Interviewer: The target is a TPR domain protein from Acaryochloris: MALLLMLCSRVAIASENNLAGLIRQGQVHFQQGQYRDAIATFTQAILLNPDSATPYFYRGKVRFELEDDFGALEDFDDAVQRNARFAEAYLYRGSVRLSLGDQTNGLVDLRQAAGLFSQQGNQKEYQRAIQLIRQFNPDLTP

The starting binder is a nanobody: QVQLQESGGGLVQAGGSLRLSCAASGSLSGGLTAGWYRQAPGKQREFVAISVVFLTLYAGSVKGRFTISRDNAKNTVYLQMNSLEPEDTAVYYCNVLDNKDHYWGQGTQVTVSA

Predicted complex (target, then binder):
Amino acid sequence: MALLLMLCSRVAIASENNLAGLIRQGQVHFQQGQYRDAIATFTQAILLNPDSATPYFYRGKVRFELEDDFGALEDFDDAVQRNARFAEAYLYRGSVRLSLGDQTNGLVDLRQAAGLFSQQGNQKEYQRAIQLIRQFNPDLTP
Amino acid sequence: QVQLQESGGGLVQAGGSLRLSCAASGSLSGGLTAGWYRQAPGKQREFVAISVVFLTLYAGSVKGRFTISRDNAKNTVYLQMNSLEPEDTAVYYCNVLDNKDHYWGQGTQVTVSA
Repeated sequence: MALLLMLCSRVAIASENNLAGLIRQGQVHFQQGQYRDAIATFTQAILLNPDSATPYFYRGKVRFELEDDFGALEDFDDAVQRNARFAEAYLYRGSVRLSLGDQTNGLVDLRQAAGLFSQQGNQKEYQRAIQLIRQFNPDLTP
Repeated sequence: QVQLQESGGGLVQAGGSLRLSCAASGSLSGGLTAGWYRQAPGKQREFVAISVVFLTLYAGSVKGRFTISRDNAKNTVYLQMNSLEPEDTAVYYCNVLDNKDHYWGQGTQVTVSA
């Protein structure tokens, strides 16, 4: 019992450290404009722990920067499926959906992001989401 | 009070380029949100490009061909339009969101001939 729990704990700690390291490495690649390497590194993080939302989200952001809308959408979908309270993933999924002409689902995602940012006390991101929603529908002015 | 002046429209052959400008007068709060919209004959107005703080969004039909940008020193928003197609023919409008108020330009005609 105790030895098995210790071994499970050490495996879990090592797996979490490797995941965090891969995510950090992928973000460095992204910041340096090494987009192929960033995607590969986040993909390795996904393979290590496919239940973690974070590497899907960051891979989606790299694909969004590369204007790979369908790849980005797939990754943001996977991020929100793994974490339904991932406000920034909804913000980006909504943005991609608007770009693809899916106005209805895009606006639903942006409003979900705004609600989550508000609940999480992130007023700056809340305002960004609200401004995007308003700018998409400017015909409400005279 | 914000006032907008659009310029840069005109007639161009397919495959050509145009650069639209939207100059804003007056004081704007930080985090300026601006966008380009177009209305073709017989169609509803649609968004073309939107710039929110650190996020840029393009309509799928113009992605890869059009680029929105800003010159903060001149309070001017640009739309660089490359690889123009006849389907891009429309009146193009600039809009700026300051707080809750939208300000529109009067529009500039873009005509792309085959």

With each chain numbered sequentially, where do they meet?

Designer: On a mostly helical surface. The binder's CDR2 lies against target Y92, L98, S99 and L132, while CDR1, CDR3 and framework Y37 surround target Q135. Binder R45 and K63 form salt bridges with target D139 and D69, respectively. All structures and outcomes here come from computed predictions of the interface, not measurements.

Interviewer: What does H102K do in CDR3?

Designer: It is predicted to be harmless but no help, so the starting design remains the current lead. Lysine keeps the hydrogen bond to the backbone of target R134 but gives up the ring's packing against R134, Q135 and P138.

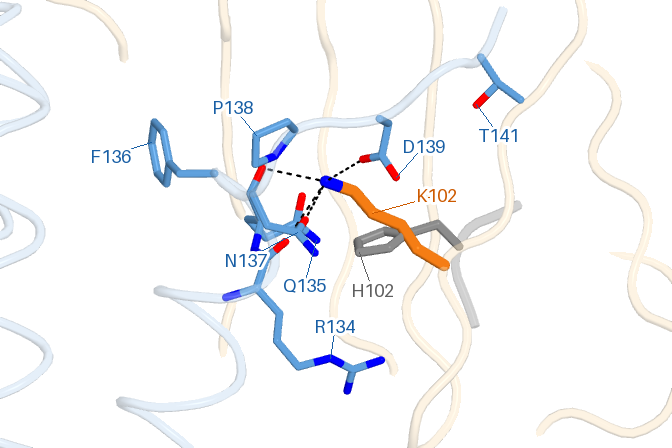
H102K near target R134, Q135 and P138, with the old side chain gray, the new one orange and target residues blue. These views use one predicted model apiece and draw its polar contacts as dashes; the discussion ignores those that don't recur across predictions.

Interviewer: And G35D/A59I/V96I?

Designer: A large predicted loss. The original residues only graze target Q135 or S99, and the mutant cannot be placed reliably, so no single swap can be blamed.

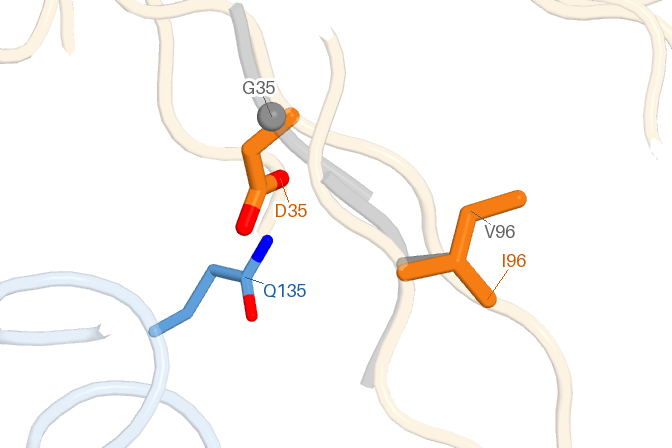
G35D and V96I near target Q135, laid onto the earlier design's pose.

Interviewer: What about T33S in CDR1?

Designer: That is a predicted gain and becomes the current lead. Threonine rests against target Q135, whereas serine hydrogen-bonds to it and touches target Q131. The backbone of binder A34 also bonds to Q135. Dropping the methyl group may let this stretch settle around the glutamine's amide.

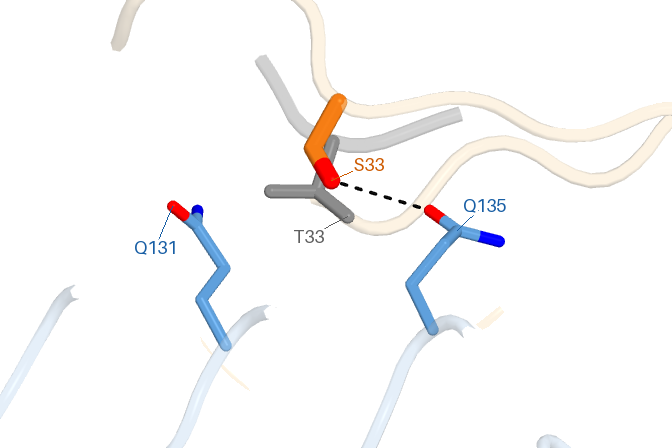
T33S beside target Q131 and Q135.

Interviewer: V52L, in CDR2?

Designer: It gives a better predicted binder and is carried forward. Valine touches target L132 and Q135, and leucine reaches Q131 as well. The longer side chain probably fills the space along that helix better, although binder F54 loses contact with target L91 and L132.

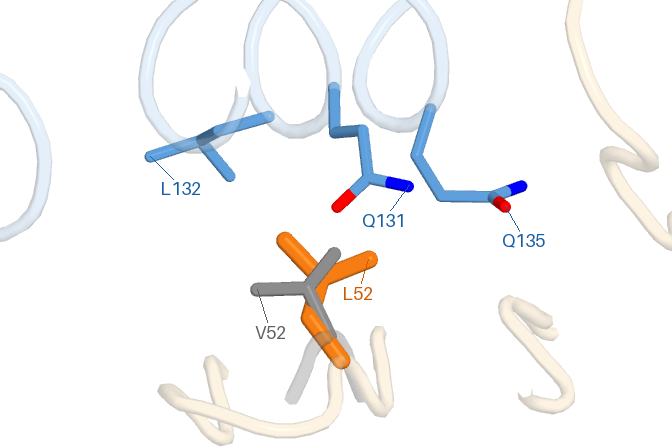
V52L beside target Q131, L132 and Q135.

Interviewer: What happens with K100D?

Designer: Predicted binding is essentially unchanged, and the current lead stays. Lysine lies against target R134, while aspartate makes a salt bridge and a backbone hydrogen bond with it. Binder R45 loses its bridge to target D139, which may offset the better charge match.

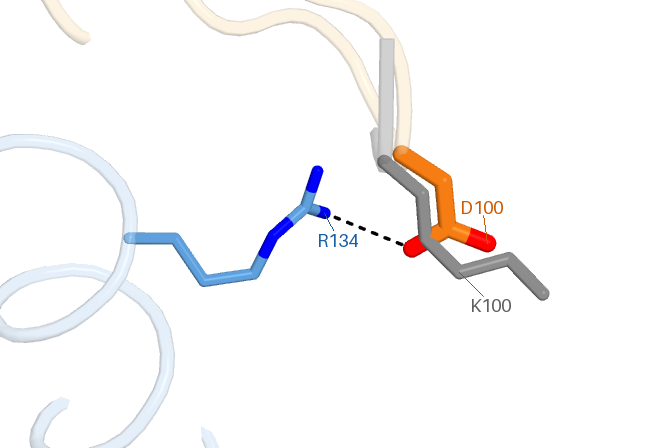
K100D beside target R134.

Interviewer: And Y58W?

Designer: It is predicted to be harmful. Either residue hydrogen-bonds to target S99 through its backbone, but binder L55 loses contact with target F64. The bulkier ring may shift CDR2.

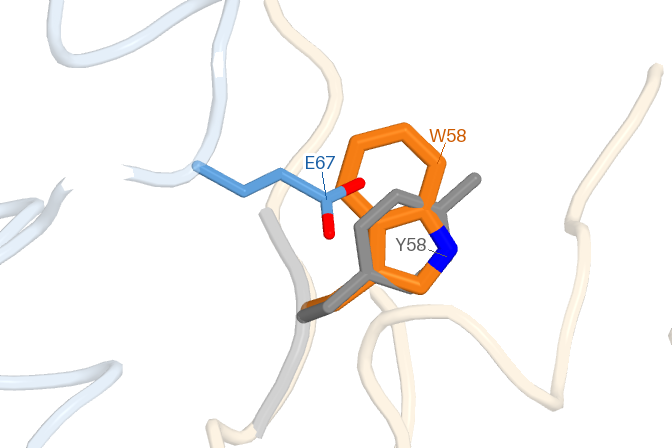
Y58W near target E67.

Interviewer: How does A34D fare?

Designer: This mutant is a far poorer predicted binder. Alanine's backbone bond to target Q135 disappears, and aspartate finds no lasting partner. Framework contacts with target P138 and D139 go too, suggesting that a charge here unsettles the wider interface.

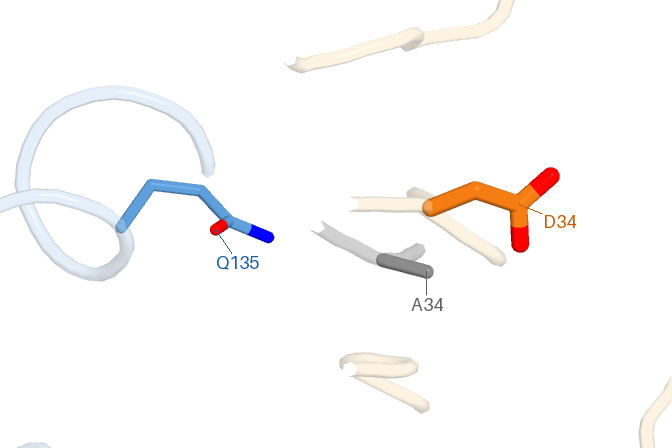
A34D near target Q135.

Interviewer: L97G, in CDR3?

Designer: A predicted loss. Leucine lies against target R134 and Q135, while glycine makes no stable contact. The carbon stretches of those polar side chains apparently benefit from a nonpolar neighbour.

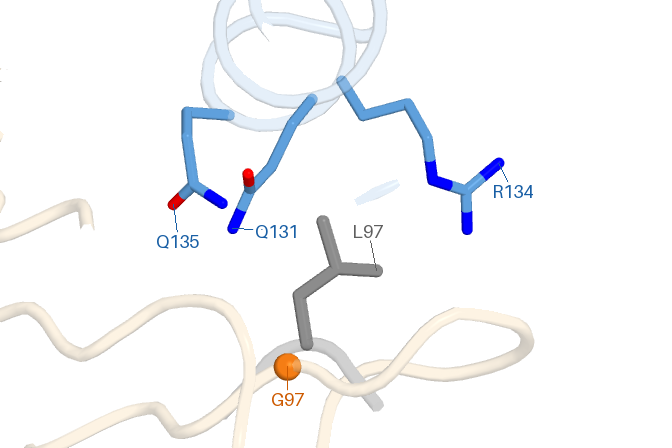
L97G near target Q131, R134 and Q135.

Interviewer: What about A34L/N95S/H102D?

Designer: Together they are predicted to be very harmful. Binder positions 34 and 95 lose their hydrogen bonds to target Q135, and 95 and 102 come away from target P138. Aspartate gains a salt bridge to target R134, which seems too little to compensate, but the swaps' effects cannot be separated.

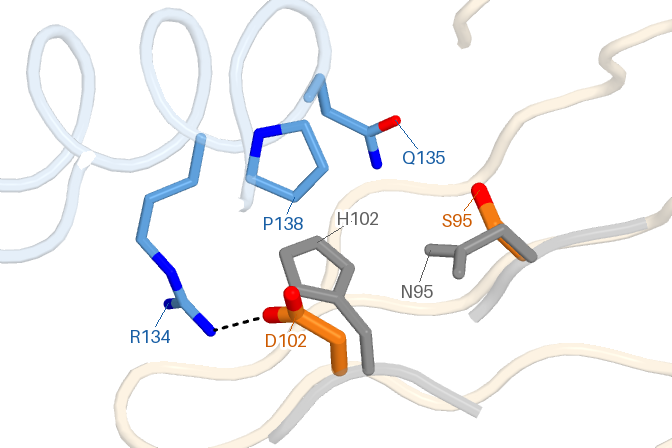
H102D and N95S near target R134, Q135 and P138.

Interviewer: And S33P/T56S/L57I?

Designer: The predicted loss is large, with no trustworthy bound arrangement. In the current lead, S33 bonds to target Q135, T56 brushes target F64, and L57 sits against target F64, S95 and L98. Proline removes the hydroxyl and constrains the backbone, but the other swaps could matter too.

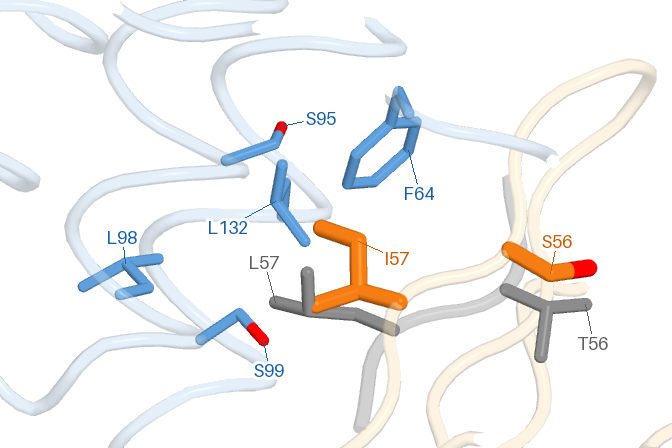
L57I and T56S near target F64, S95, L98 and S99.

Interviewer: What does G35R do?

Designer: It makes a much poorer predicted binder, whose position on the target is uncertain. Glycine only just reaches target Q135, and there may be no room at that spot for a long, charged side chain.

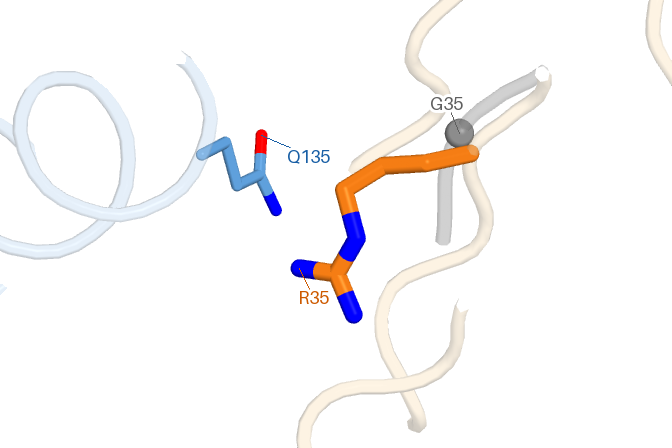
G35R near target Q135.

Interviewer: F54Q, in CDR2?

Designer: That swap is predicted to be harmful. The ring's packing against target R128 gives way to a backbone hydrogen bond, and framework contacts with target P138 and D139 are lost. This patch seems to prefer an aromatic face to a flexible amide.

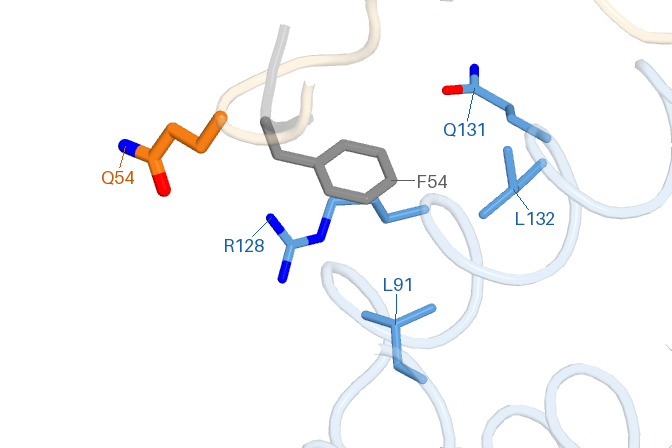
F54Q near target L91, R128 and L132.

Interviewer: How about G35I/Y58F/L97I?

Designer: A large predicted loss. The mutant has no dependable placement, so the old contacts of binder Y58 with target S99, and of binder L97 with target R134 and Q135, cannot be followed. Crowding at position 35 would fit the other mutants there, but is not isolated here.

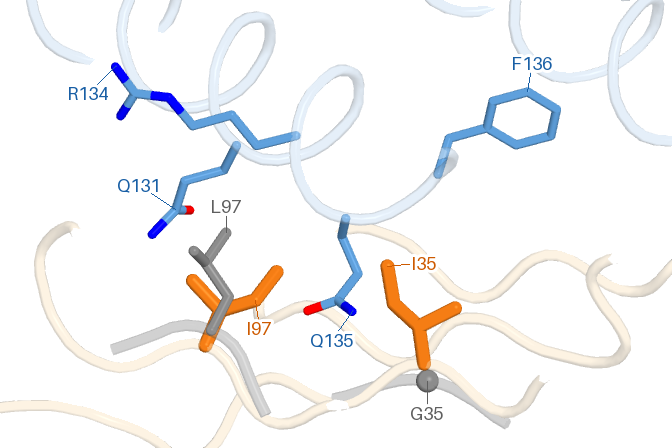
L97I and G35I near target R134, Q135 and F136, laid onto the earlier design's pose.

Interviewer: And L32Y/F54W/K100G?

Designer: The combination is predicted to be helpful and becomes the current lead. Where phenylalanine touches target R128, tryptophan also covers L91, Y92 and L132, a plausible match of a broad ring to a hydrophobic patch. Glycine removes a positive charge beside target R134 and bonds to it through the backbone. Tyrosine just grazes target Q131, where leucine has no regular contact. The credit belongs to the set.

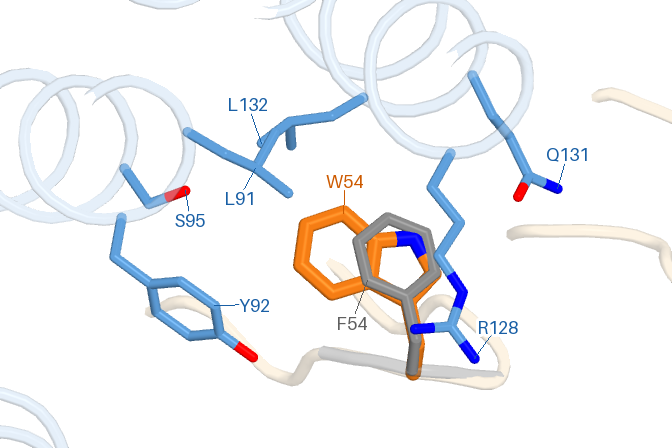
F54W near target L91, Y92, R128 and L132.

Interviewer: What comes of L57M?

Designer: A poorer predicted binder. Methionine keeps leucine's contacts with target S95 and L98 but loses F64 and S99. Both side chains are hydrophobic, so leucine's branched shape probably matters.

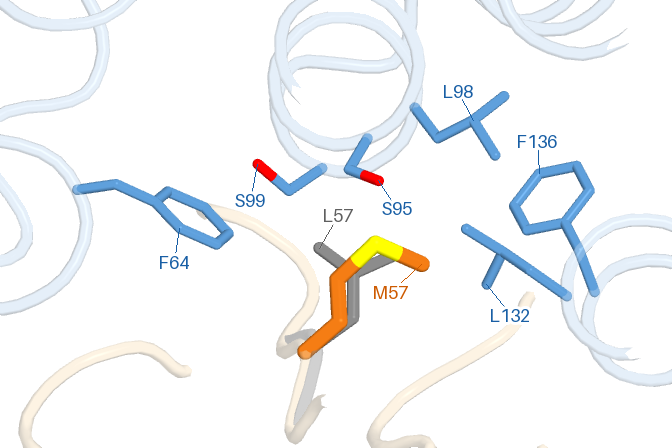
L57M near target F64, S95, L98 and S99.

Interviewer: And A34I?

Designer: It is predicted to be neutral and is not kept. The hydrogen bond to target Q135 survives, presumably because it comes from the backbone, which isoleucine seems to leave in place where aspartate does not.

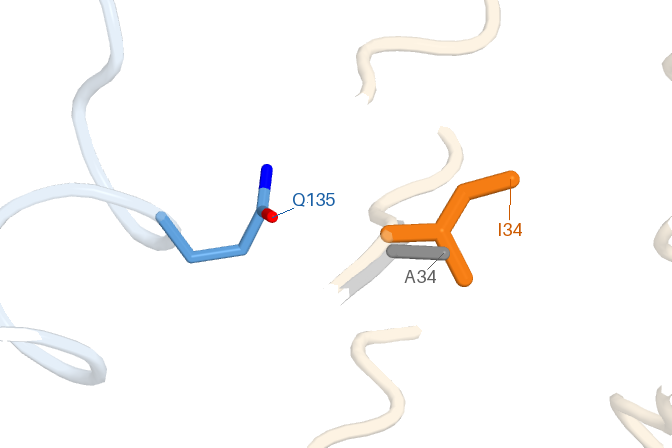
A34I near target Q135.

Interviewer: What about N95K?

Designer: It brings a predicted loss. Asparagine bonds to target Q135 and touches P138, while lysine bonds instead to the backbone of target R134. Binder A34 loses its bond to Q135 too, so the longer side chain may disturb the polar network there.

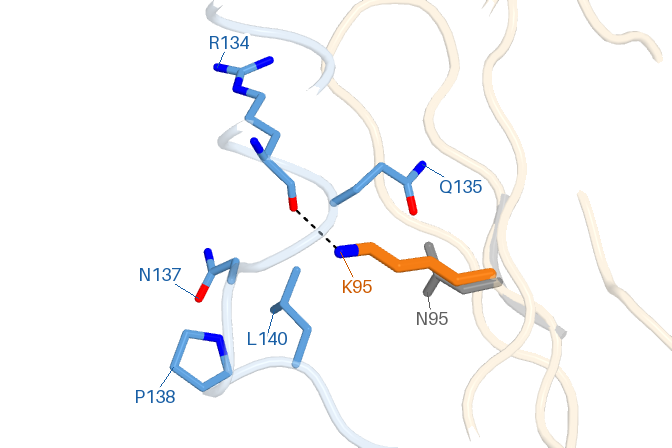
N95K near target R134, Q135 and P138.

Interviewer: Which design comes out best overall?

Designer: The one carrying L32Y/T33S/V52L/F54W/K100G, a far better predicted binder than the start, with a confidently modelled interface: QVQLQESGGGLVQAGGSLRLSCAASGSLSGGYSAGWYRQAPGKQREFVAISLVWLTLYAGSVKGRFTISRDNAKNTVYLQMNSLEPEDTAVYYCNVLDNGDHYWGQGTQVTVSA

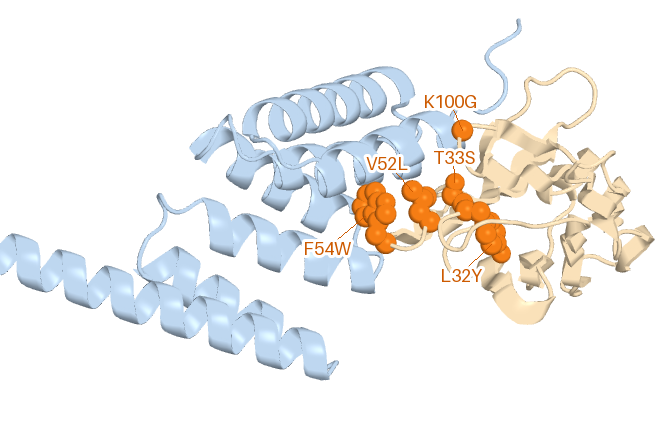
The final complex, with the target pale blue, the binder pale orange and side chains that differ from the start as orange spheres.

Interviewer: So what does this target want from a binder?

Designer: The predictions favor a close polar fit around target Q135, with serine at binder position 33 and asparagine at 95, supported by Y37 and the backbone of 34. Nearby, they favor keeping the binder's G35 and L97.

On the hydrophobic surface running from target F64 and L98 to Y92 and L132, they favor leucines at binder positions 52 and 57 and an aromatic ring at 54, tryptophan in the best design. Binder F47 and I50 cover target F136, and the backbones of binder Y58 and G60 hold target S99.

Binder positions 100 and 102 look more tolerant, and adding a salt bridge to target R134 brings no predicted gain in these mutants. The predictions argue against charged side chains at binder positions 34, 35 and 95, tryptophan at 58, methionine at 57, and stripping the nonpolar bulk from 54 or 97.